Designing a nanobody against a pyridoxamine 5'-phosphate oxidase family protein

The target is a pyridoxamine 5'-phosphate oxidase family protein from Pseudomonadota, possibly just one domain of it. The site spans helices, strands and loops, and mixes hydrophobic with charged side chains. The binder is a 116-residue nanobody. All structures and outcomes here are computed predictions, untested by experiment.

Target sequence: MKINEVVRLDIRNSVLCWLATVDDQGTPNVTPKEIFTSYGDDRVVIADIASSGSVRNVQAQPKVCVSFVDVFRQRGFKLTGRAKIVQQQDPSFLELGAELLRMAGADFPIRNIICVEVEQVARI

Starting nanobody: QVQLVESGGGLVQPGGRLRLSCAASGFKFRPLFMQWYRQSPGTERELVAAIRINIDKTDYGDSVKGRFTISRDNAKTTVYLEMNSLKPEDTATYYCSAIQNGELYWGRGTQVTVSS

Modelled complex:
């Protein structure tokens, strides 16, 4: 279990996460993501609404880092792992995206889900 | 042009109540997360209350929990701060803020003064 209760609460209470991806030339990209949540004990799911760089990087090279901070409690985590892109037509899209869709509402169609399999957790 | 406009501040006696409003306009998409901060002279801004608009998930600083309530209107364009049981230490400029695409936006603030 990579996502324990403390990490899960930190995810829920964080406004943003910052998703770090790397292209096939080794150039890093860091993009804020407003809509993300835990899924089970070992995944973080992130809504892709308008970003093309993060998705393109993940498709070329799946190693990622997700960081987030709970400002009220001044506690943050850094999660490293591997991401997969789940497209709208994928049978798992609705299951993985259920909470993301609630958070986004009708105004923000989700193009893709960035599903991160968490391999390491570090406090920051 | 993005604007956050606070209103509802004023002078009130200890134990009193006020309701602050923050109208958001000019955003490409409605903010999904809005907050109230406050600041007294000589201090840093303090996060007071926050709401995730679409799911109405709220959170509060320990000093105001149980006394303040953050909420929003049905159109999700205005956020409120209902302030009850006000104390002199609640005296501050209250700022509305929103986050969009990793950027933090601020209103100009509204003054709340709790004094006899």
């Amino acid at each position: 279990m990579k996502i324990n209760e403390v990490v899960r609460l930190d995810i829920r209470n964080s406004v943003l996460c910052w998703l770090a991806t790397v292209d096939d030339q080794g150039t890093p990209n860091v993009t804020p993501k407003e809509i993300f949540t835990s899924y089970g004990d070992d995944r973080v799911v992130i809504a892709d609404i308008a970003s093309s760089g993060s998705v393109r990087n993940v498709q070329a090279q799946p190693k990622v880092c997700v960081s987030f901070v709970d400002v009220f409690r001044q506690r943050g985590f850094k999660l490293t792992g591997r991401a997969k892109i789940v497209q709208q037509q994928d049978p798992s899209f609705l299951e993985l995206g259920a909470e993301l869709l609630r958070m986004a509402g009708a105004d923000f169609p989700i193009r893709n889900i960035i599903c991160v399999e968490v391999e390491q957790v570090a406090r920051i | 042009q993005v604007q956050l406009v606070e209103s509802g501040g004023g002078l009130v006696q200890p134990g009193g109540r006020l309701r602050l409003s923050c109208a958001a306009s000019g955003f490409k998409f409605r903010p999904l997360f809005m907050q109230w901060y406050r600041q007294s002279p000589g201090t840093e801004r303090e996060l007071v209350a926050a709401i995730r608009i679409n799911i109405d998930k709220t959170d509060y600083g320990d000093s105001v929990k149980g006394r303040f309530t953050i909420s929003r209107d049905n159109a999700k364009t205005t956020v409120y701060l209902e302030m009850n049981s006000l104390k002199p230490e609640d005296t501050a400029t209250y700022y509305c803020s929103a986050i969009q695409n990793g950027e933090l936006y601020w209103g100009r603030g509204t003054q709340v003064t709790v004094s006899s």

Numbering is sequential along each chain rather than following an antibody scheme, and residues belong to the binder unless marked as the target's. Each mutant is made from, and compared with, the running best, initially the starting nanobody.

Asn54 in CDR2 hydrogen-bonds to the backbone of target Met103 and Ala104. Is binding predicted to be better with Asn54Tyr?

Result: No, far worse. The mutant cannot be placed reliably on the target. A bulky ring probably does not fit where a short amide meets the backbone.

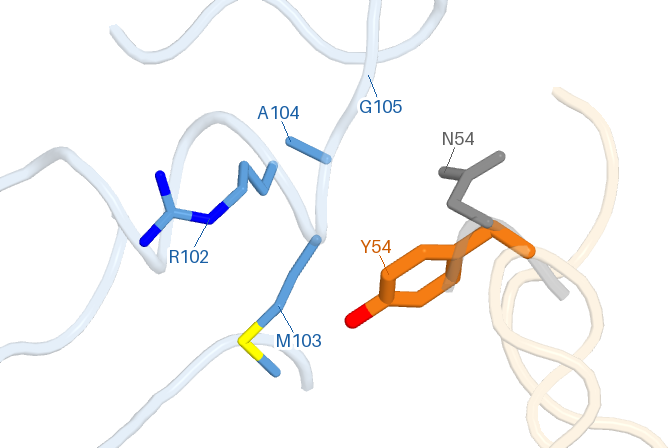
Asn54Tyr beside target Arg102, Met103, Ala104 and Gly105, with the old side chain gray, the new one orange and target residues blue. These views use one predicted model apiece and draw its polar contacts as dashes; the text counts only contacts that most of the models share.

Leu104 in CDR3 has no lasting contact with the target. Is Leu104Phe predicted to be affinity-enhancing, affinity-reducing or affinity-neutral?

Result: Affinity-enhancing. Phe104 makes no consistent contact either, so the contacts do not explain the gain. This mutant becomes the running best.

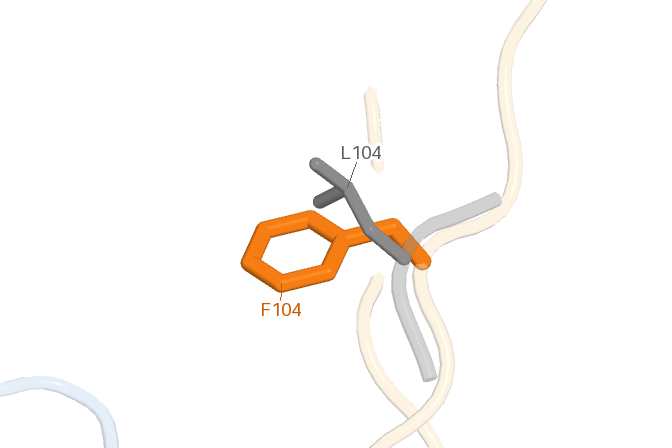
Leu104Phe, with no target residue near enough to draw.

Asp59 in CDR2 lies against target Phe72 and forms a salt bridge with target Arg73, though it is also near the like-charged target Asp70. The backbone of Asn101 in CDR3 hydrogen-bonds to target Glu34. With Asp59Asn and Asn101Tyr, is predicted binding stronger or weaker?

Result: Much weaker, with no dependable model of the complex. The lost charge or the added bulk could be responsible.

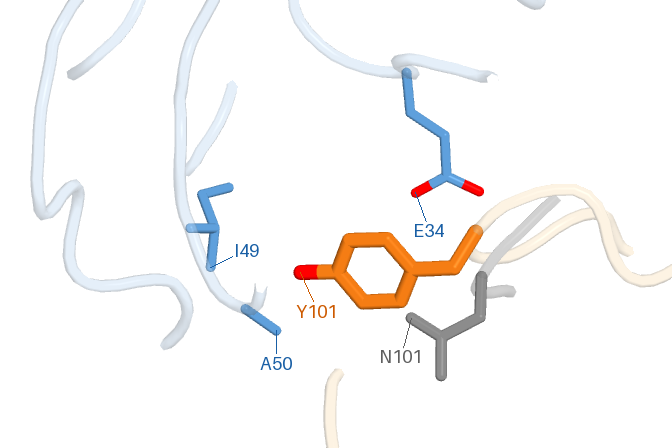
Asn101Tyr near target Glu34, Ile49 and Ala50.

Phe29 in CDR1 rests on target Phe108, while Asn54 bonds to the target backbone. Where does a mutant with Phe29Ile and Asn54Thr stand relative to the running best in predicted binding?

Result: About level, and it is not kept. Ile29 touches target Asp107 and Phe108, and Thr54 retains the bond to target Met103 but not to target Ala104. Unlike tyrosine, threonine is small and polar enough that it can probably stand in for asparagine.

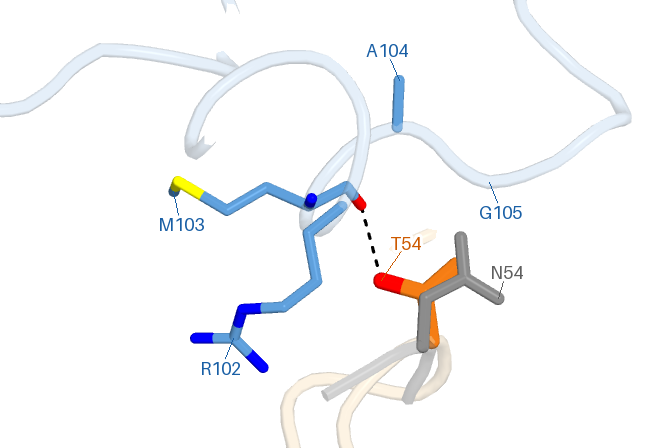
Asn54Thr beside target Arg102, Met103, Ala104 and Gly105.

Lys57 in CDR2 lies along target Arg12 and hydrogen-bonds to target Asn13, while Asp59 pairs with target Arg73. Would Lys57His with Asp59Leu be expected to disrupt binding?

Result: Yes, predicted binding is worse. His57 keeps the packing but loses the hydrogen bond, and Leu59 touches target Asn13 and Phe72 but cannot form a salt bridge. Both mutants lacking Asp59 fall behind, suggesting that its charge matters, although neither isolates it.

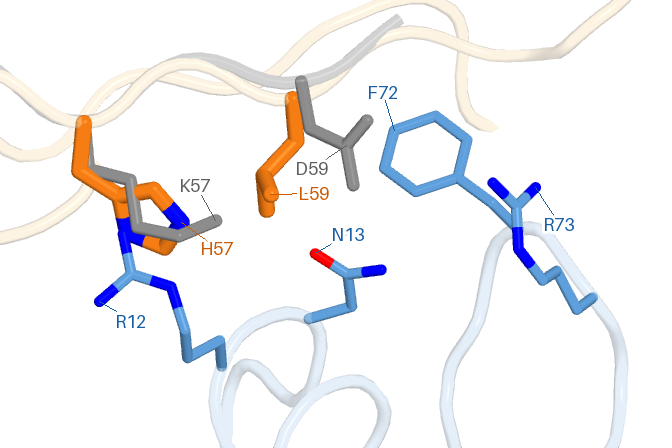
Asp59Leu and Lys57His with target Arg12, Asn13, Phe72 and Arg73.

Arg52 in CDR2 hydrogen-bonds to the backbone of target Ser14. Does Arg52Lys improve predicted binding, or is it a liability?

Result: Neither; it is about neutral and is not kept. Lys52 bonds to the backbone of target Arg12 and Ser14. Either flexible, positive side chain seems able to reach the carbonyl oxygens here.

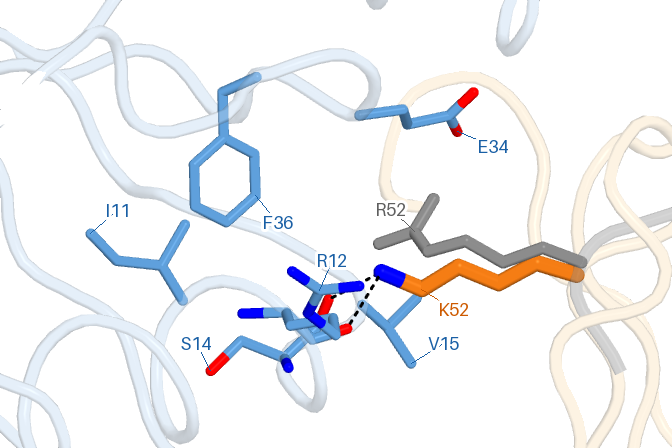
Arg52Lys among target Ile11, Arg12, Ser14, Val15, Glu34 and Phe36.

In CDR1, Phe29 contacts target Phe108 and Phe33 contacts target Val15. Is the nanobody predicted to bind better with Phe29Leu and Phe33Thr?

Result: Yes, better, and this becomes the running best. Both contacts survive, Thr33 adds a hydrogen bond to target Glu34, and Leu32 now packs against that glutamate, which loses its bonds to the backbone of Asn101 and Gly102. Threonine may suit this mixed surface by offering both a methyl and a hydroxyl, but the credit belongs to the pair.

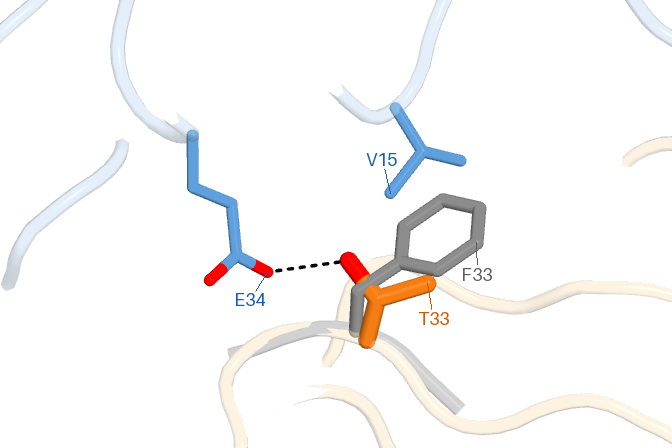
Phe33Thr with target Val15 and Glu34.

Arg52 still bonds to the backbone of target Ser14. How would you categorise the predicted effect of Arg52Tyr on affinity?

Result: Strongly affinity-reducing. No convincing binding arrangement emerges. Since lysine is tolerated, the site probably needs a slender, positive donor, which a stiff, neutral ring cannot mimic.

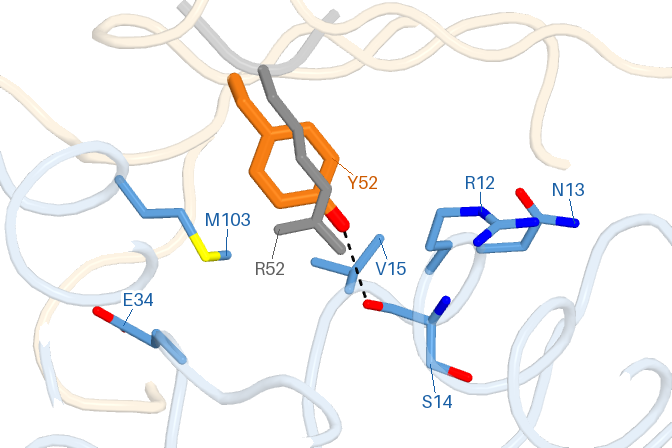
Arg52Tyr among target Arg12, Asn13, Ser14, Val15, Glu34 and Met103.

Leu29 touches target Phe108, Ile55 in CDR2 covers target Arg102 and Met103, and Asn101 now lacks a stable contact. Which word fits predicted binding with Leu29Arg, Ile55Pro and Asn101His: stronger or weaker?

Result: Weaker, by a wide margin. Arg29 still meets target Phe108 and the His101 backbone bonds to target Glu34, but Pro55 only grazes target Met103. Asn54 loses both its bonds to the target backbone, and Thr33 loses its hydrogen bond. Proline may distort CDR2, though the other substitutions could contribute.

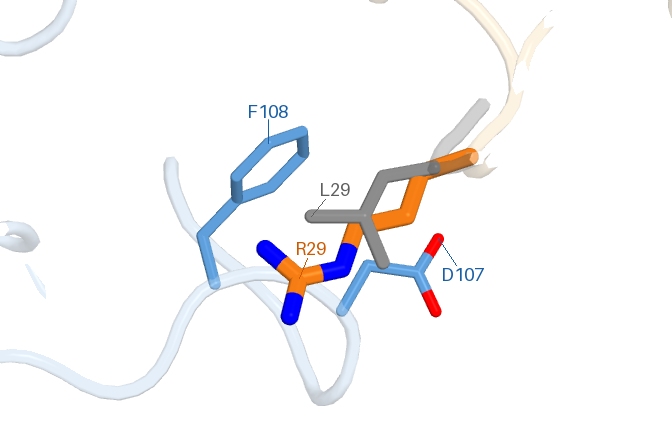
Leu29Arg near target Asp107 and Phe108.

Leu29 leans on target Phe108. Where would Leu29Ile stand against the running best in predicted binding?

Result: Roughly level, so leucine stays. Ile29 keeps that contact and adds target Asp107. The exact shape of this hydrophobic side chain appears to matter little.

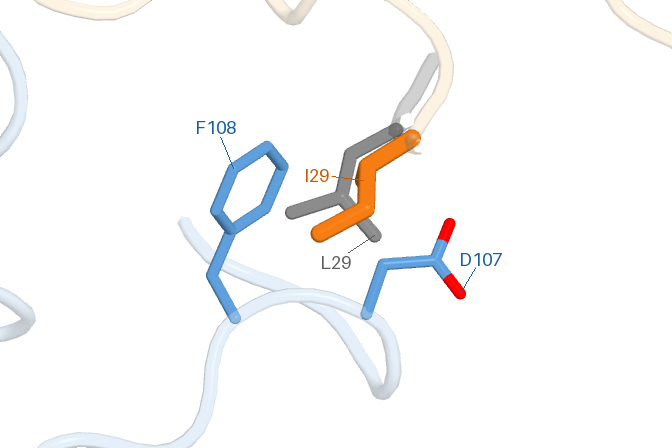
Leu29Ile near target Asp107 and Phe108.

Arg30 in CDR1 forms a salt bridge with target Asp107. Would Arg30Pro be expected to disrupt binding?

Result: No, predicted binding looks undisturbed, and arginine stays. Pro30 merely brushes target Asp107 and Phe108, while Arg52 gains a bond to the backbone of target Arg12. The salt bridge seems dispensable, perhaps because water competes for it.

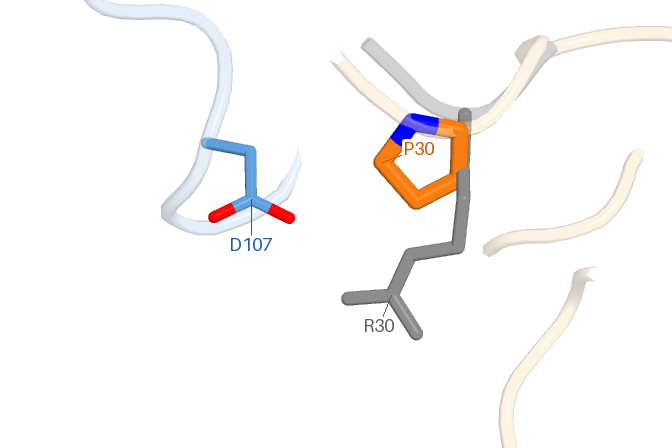
Arg30Pro beside target Asp107.

Leu29 contacts target Phe108, Leu32 in CDR1 nestles among target Glu34, Ile35, Ala104 and Phe108, and Thr33 engages target Val15 and Glu34. Do Leu29Phe, Leu32Ile and Thr33Ser together improve predicted binding, or are they a liability?

Result: They are a serious liability. Phe29 keeps its contact, but Ile32 reaches only target Ile35 and Phe108, and Ser33 loses the hydrogen bond and scarcely meets target Val15. Thinner packing at positions 32 and 33 is a plausible cause, despite restored CDR3 bonds to target Glu34.

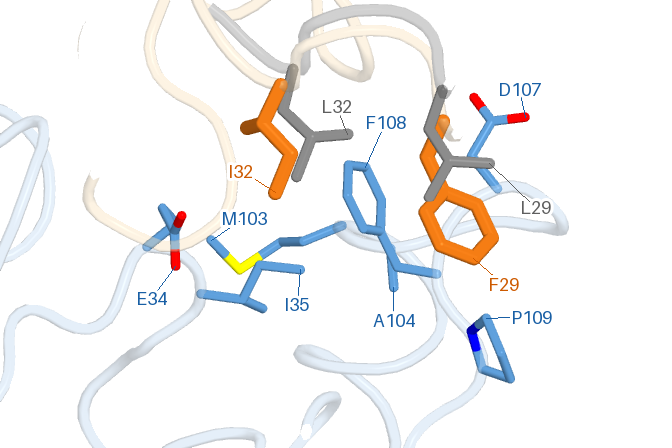
Leu32Ile and Leu29Phe with target Glu34, Ile35, Met103, Ala104, Asp107, Phe108 and Pro109.

Leu32 and Thr33 flank target Glu34, and Ile55 covers target Arg102 and Met103. Is predicted binding better with Leu32Trp, Thr33Asn and Ile55Gln?

Result: No, far worse. Trp32 packs against target Glu34, Ile35, Met103 and Phe108, and Asn33 adds a bond to the backbone of target Val15. However, Gln55 hardly reaches its neighbours on the target, and Asn54 loses its bond to target Met103. The added contacts may not repay a loosened CDR2.

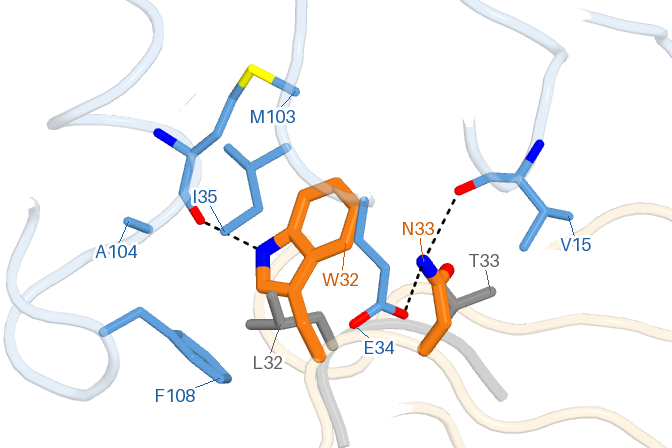
Leu32Trp and Thr33Asn with target Val15, Glu34, Ile35, Met103, Ala104 and Phe108.

Gln35 in CDR1 grazes target Val15, Ala50 in CDR2 touches target Phe72, and Ile99 in CDR3 rests on target Val15. How would you categorise the predicted effect of Gln35Leu, Ala50Pro and Ile99Asn on affinity?

Result: Strongly affinity-reducing. All three positions keep their partners, but Ile55 leaves target Arg102 and Lys57 loses its bond to target Asn13. Proline may strain CDR2, or polar asparagine may suit the valine poorly; the causes cannot be separated.

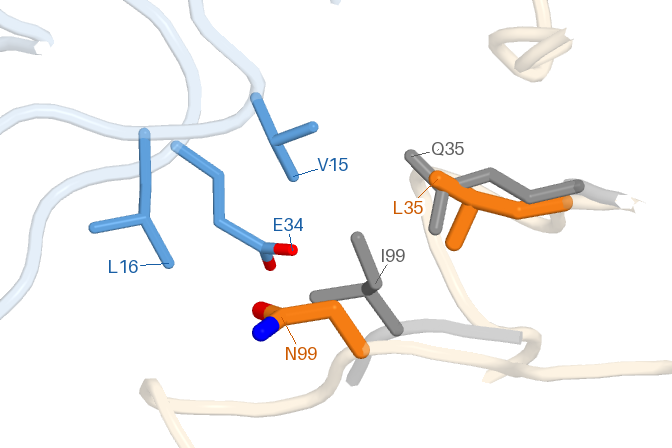
Ile99Asn and Gln35Leu with target Val15, Leu16 and Glu34.

Thr33 engages target Val15 and Glu34, while Gly102 in CDR3 only skims target Leu16 and Pro32. With Thr33Asn and Gly102Glu, is predicted binding stronger or weaker?

Result: Weaker. Asn33 keeps both contacts, and Glu102 packs against target Thr31 and Pro32 and forms a salt bridge with target Lys33. Yet Ile99 slips off target Val15, and Leu32 and Ile55 each lose a contact. The new bridge may come at the cost of the surrounding fit.

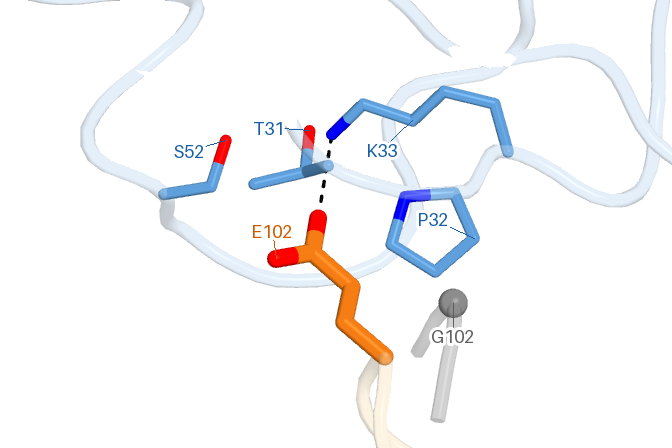
Gly102Glu, with the old binder laid onto the new pose, near target Thr31, Pro32, Lys33 and Ser52.

Leu32 sits among target Glu34, Ile35, Ala104 and Phe108, Arg52 bonds to the backbone of target Ser14, and Lys57 engages target Arg12 and Asn13. Where does a mutant with Leu32Tyr, Arg52Lys and Lys57His stand relative to the running best in predicted binding?

Result: Ahead, and it is kept. Tyr32 packs against target Glu34, Ile35 and Phe108, Lys52 bonds to the backbone of target Arg12 and Ser14, and His57 preserves both of lysine's contacts. Framework Lys76 gains a salt bridge with target Asp107, while Leu29 leaves target Phe108, Ile55 leaves target Arg102 and Thr33 loses its hydrogen bond. Arg52Lys alone was neutral earlier, so the tyrosine ring may be helping, but no mutant isolates it.

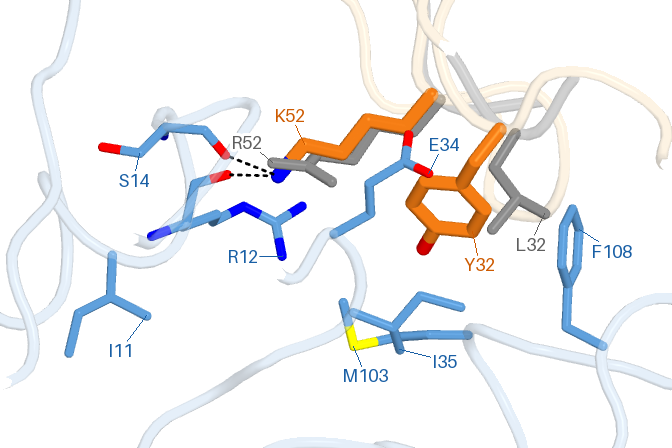
Leu32Tyr and Arg52Lys with target Ile11, Arg12, Ser14, Glu34, Ile35, Met103 and Phe108.

This mutant is the best overall, with a confidently modelled interface and far better predicted binding than the start. It carries Phe29Leu, Leu32Tyr, Phe33Thr, Arg52Lys, Lys57His and Leu104Phe.

Final nanobody: QVQLVESGGGLVQPGGRLRLSCAASGFKLRPYTMQWYRQSPGTERELVAAIKINIDHTDYGDSVKGRFTISRDNAKTTVYLEMNSLKPEDTATYYCSAIQNGEFYWGRGTQVTVSS

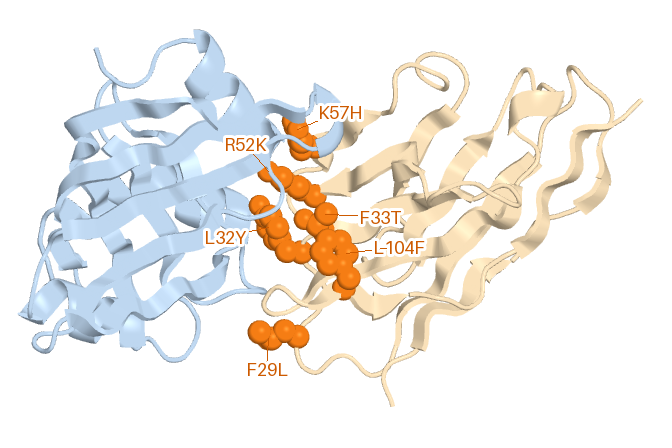
The final complex, with the target pale blue, the binder pale orange and side chains that differ from the start as orange spheres.

The predictions favor a CDR2 that grips the target backbone, with lysine or arginine at position 52 for target Ser14 and a small polar side chain at 54 for target Met103. Tyrosine at either position is the clearest thing to avoid. With less certainty, they favor isoleucine at 55, histidine or lysine at 57 for target Arg12 and Asn13, and aspartate at 59 for target Arg73, with framework Leu47 covering target Val71 and Phe72.

Elsewhere, the favored designs put tyrosine or leucine at 32 against target Ile35 and Phe108, Thr33 and Ile99 against target Val15, and phenylalanine at 104, for no evident reason. Positions 29 and 30 are more forgiving. Prolines in CDR2 appear only in poor combinations, and the predictions do not favor new contacts that come with a loss of existing packing and backbone bonds.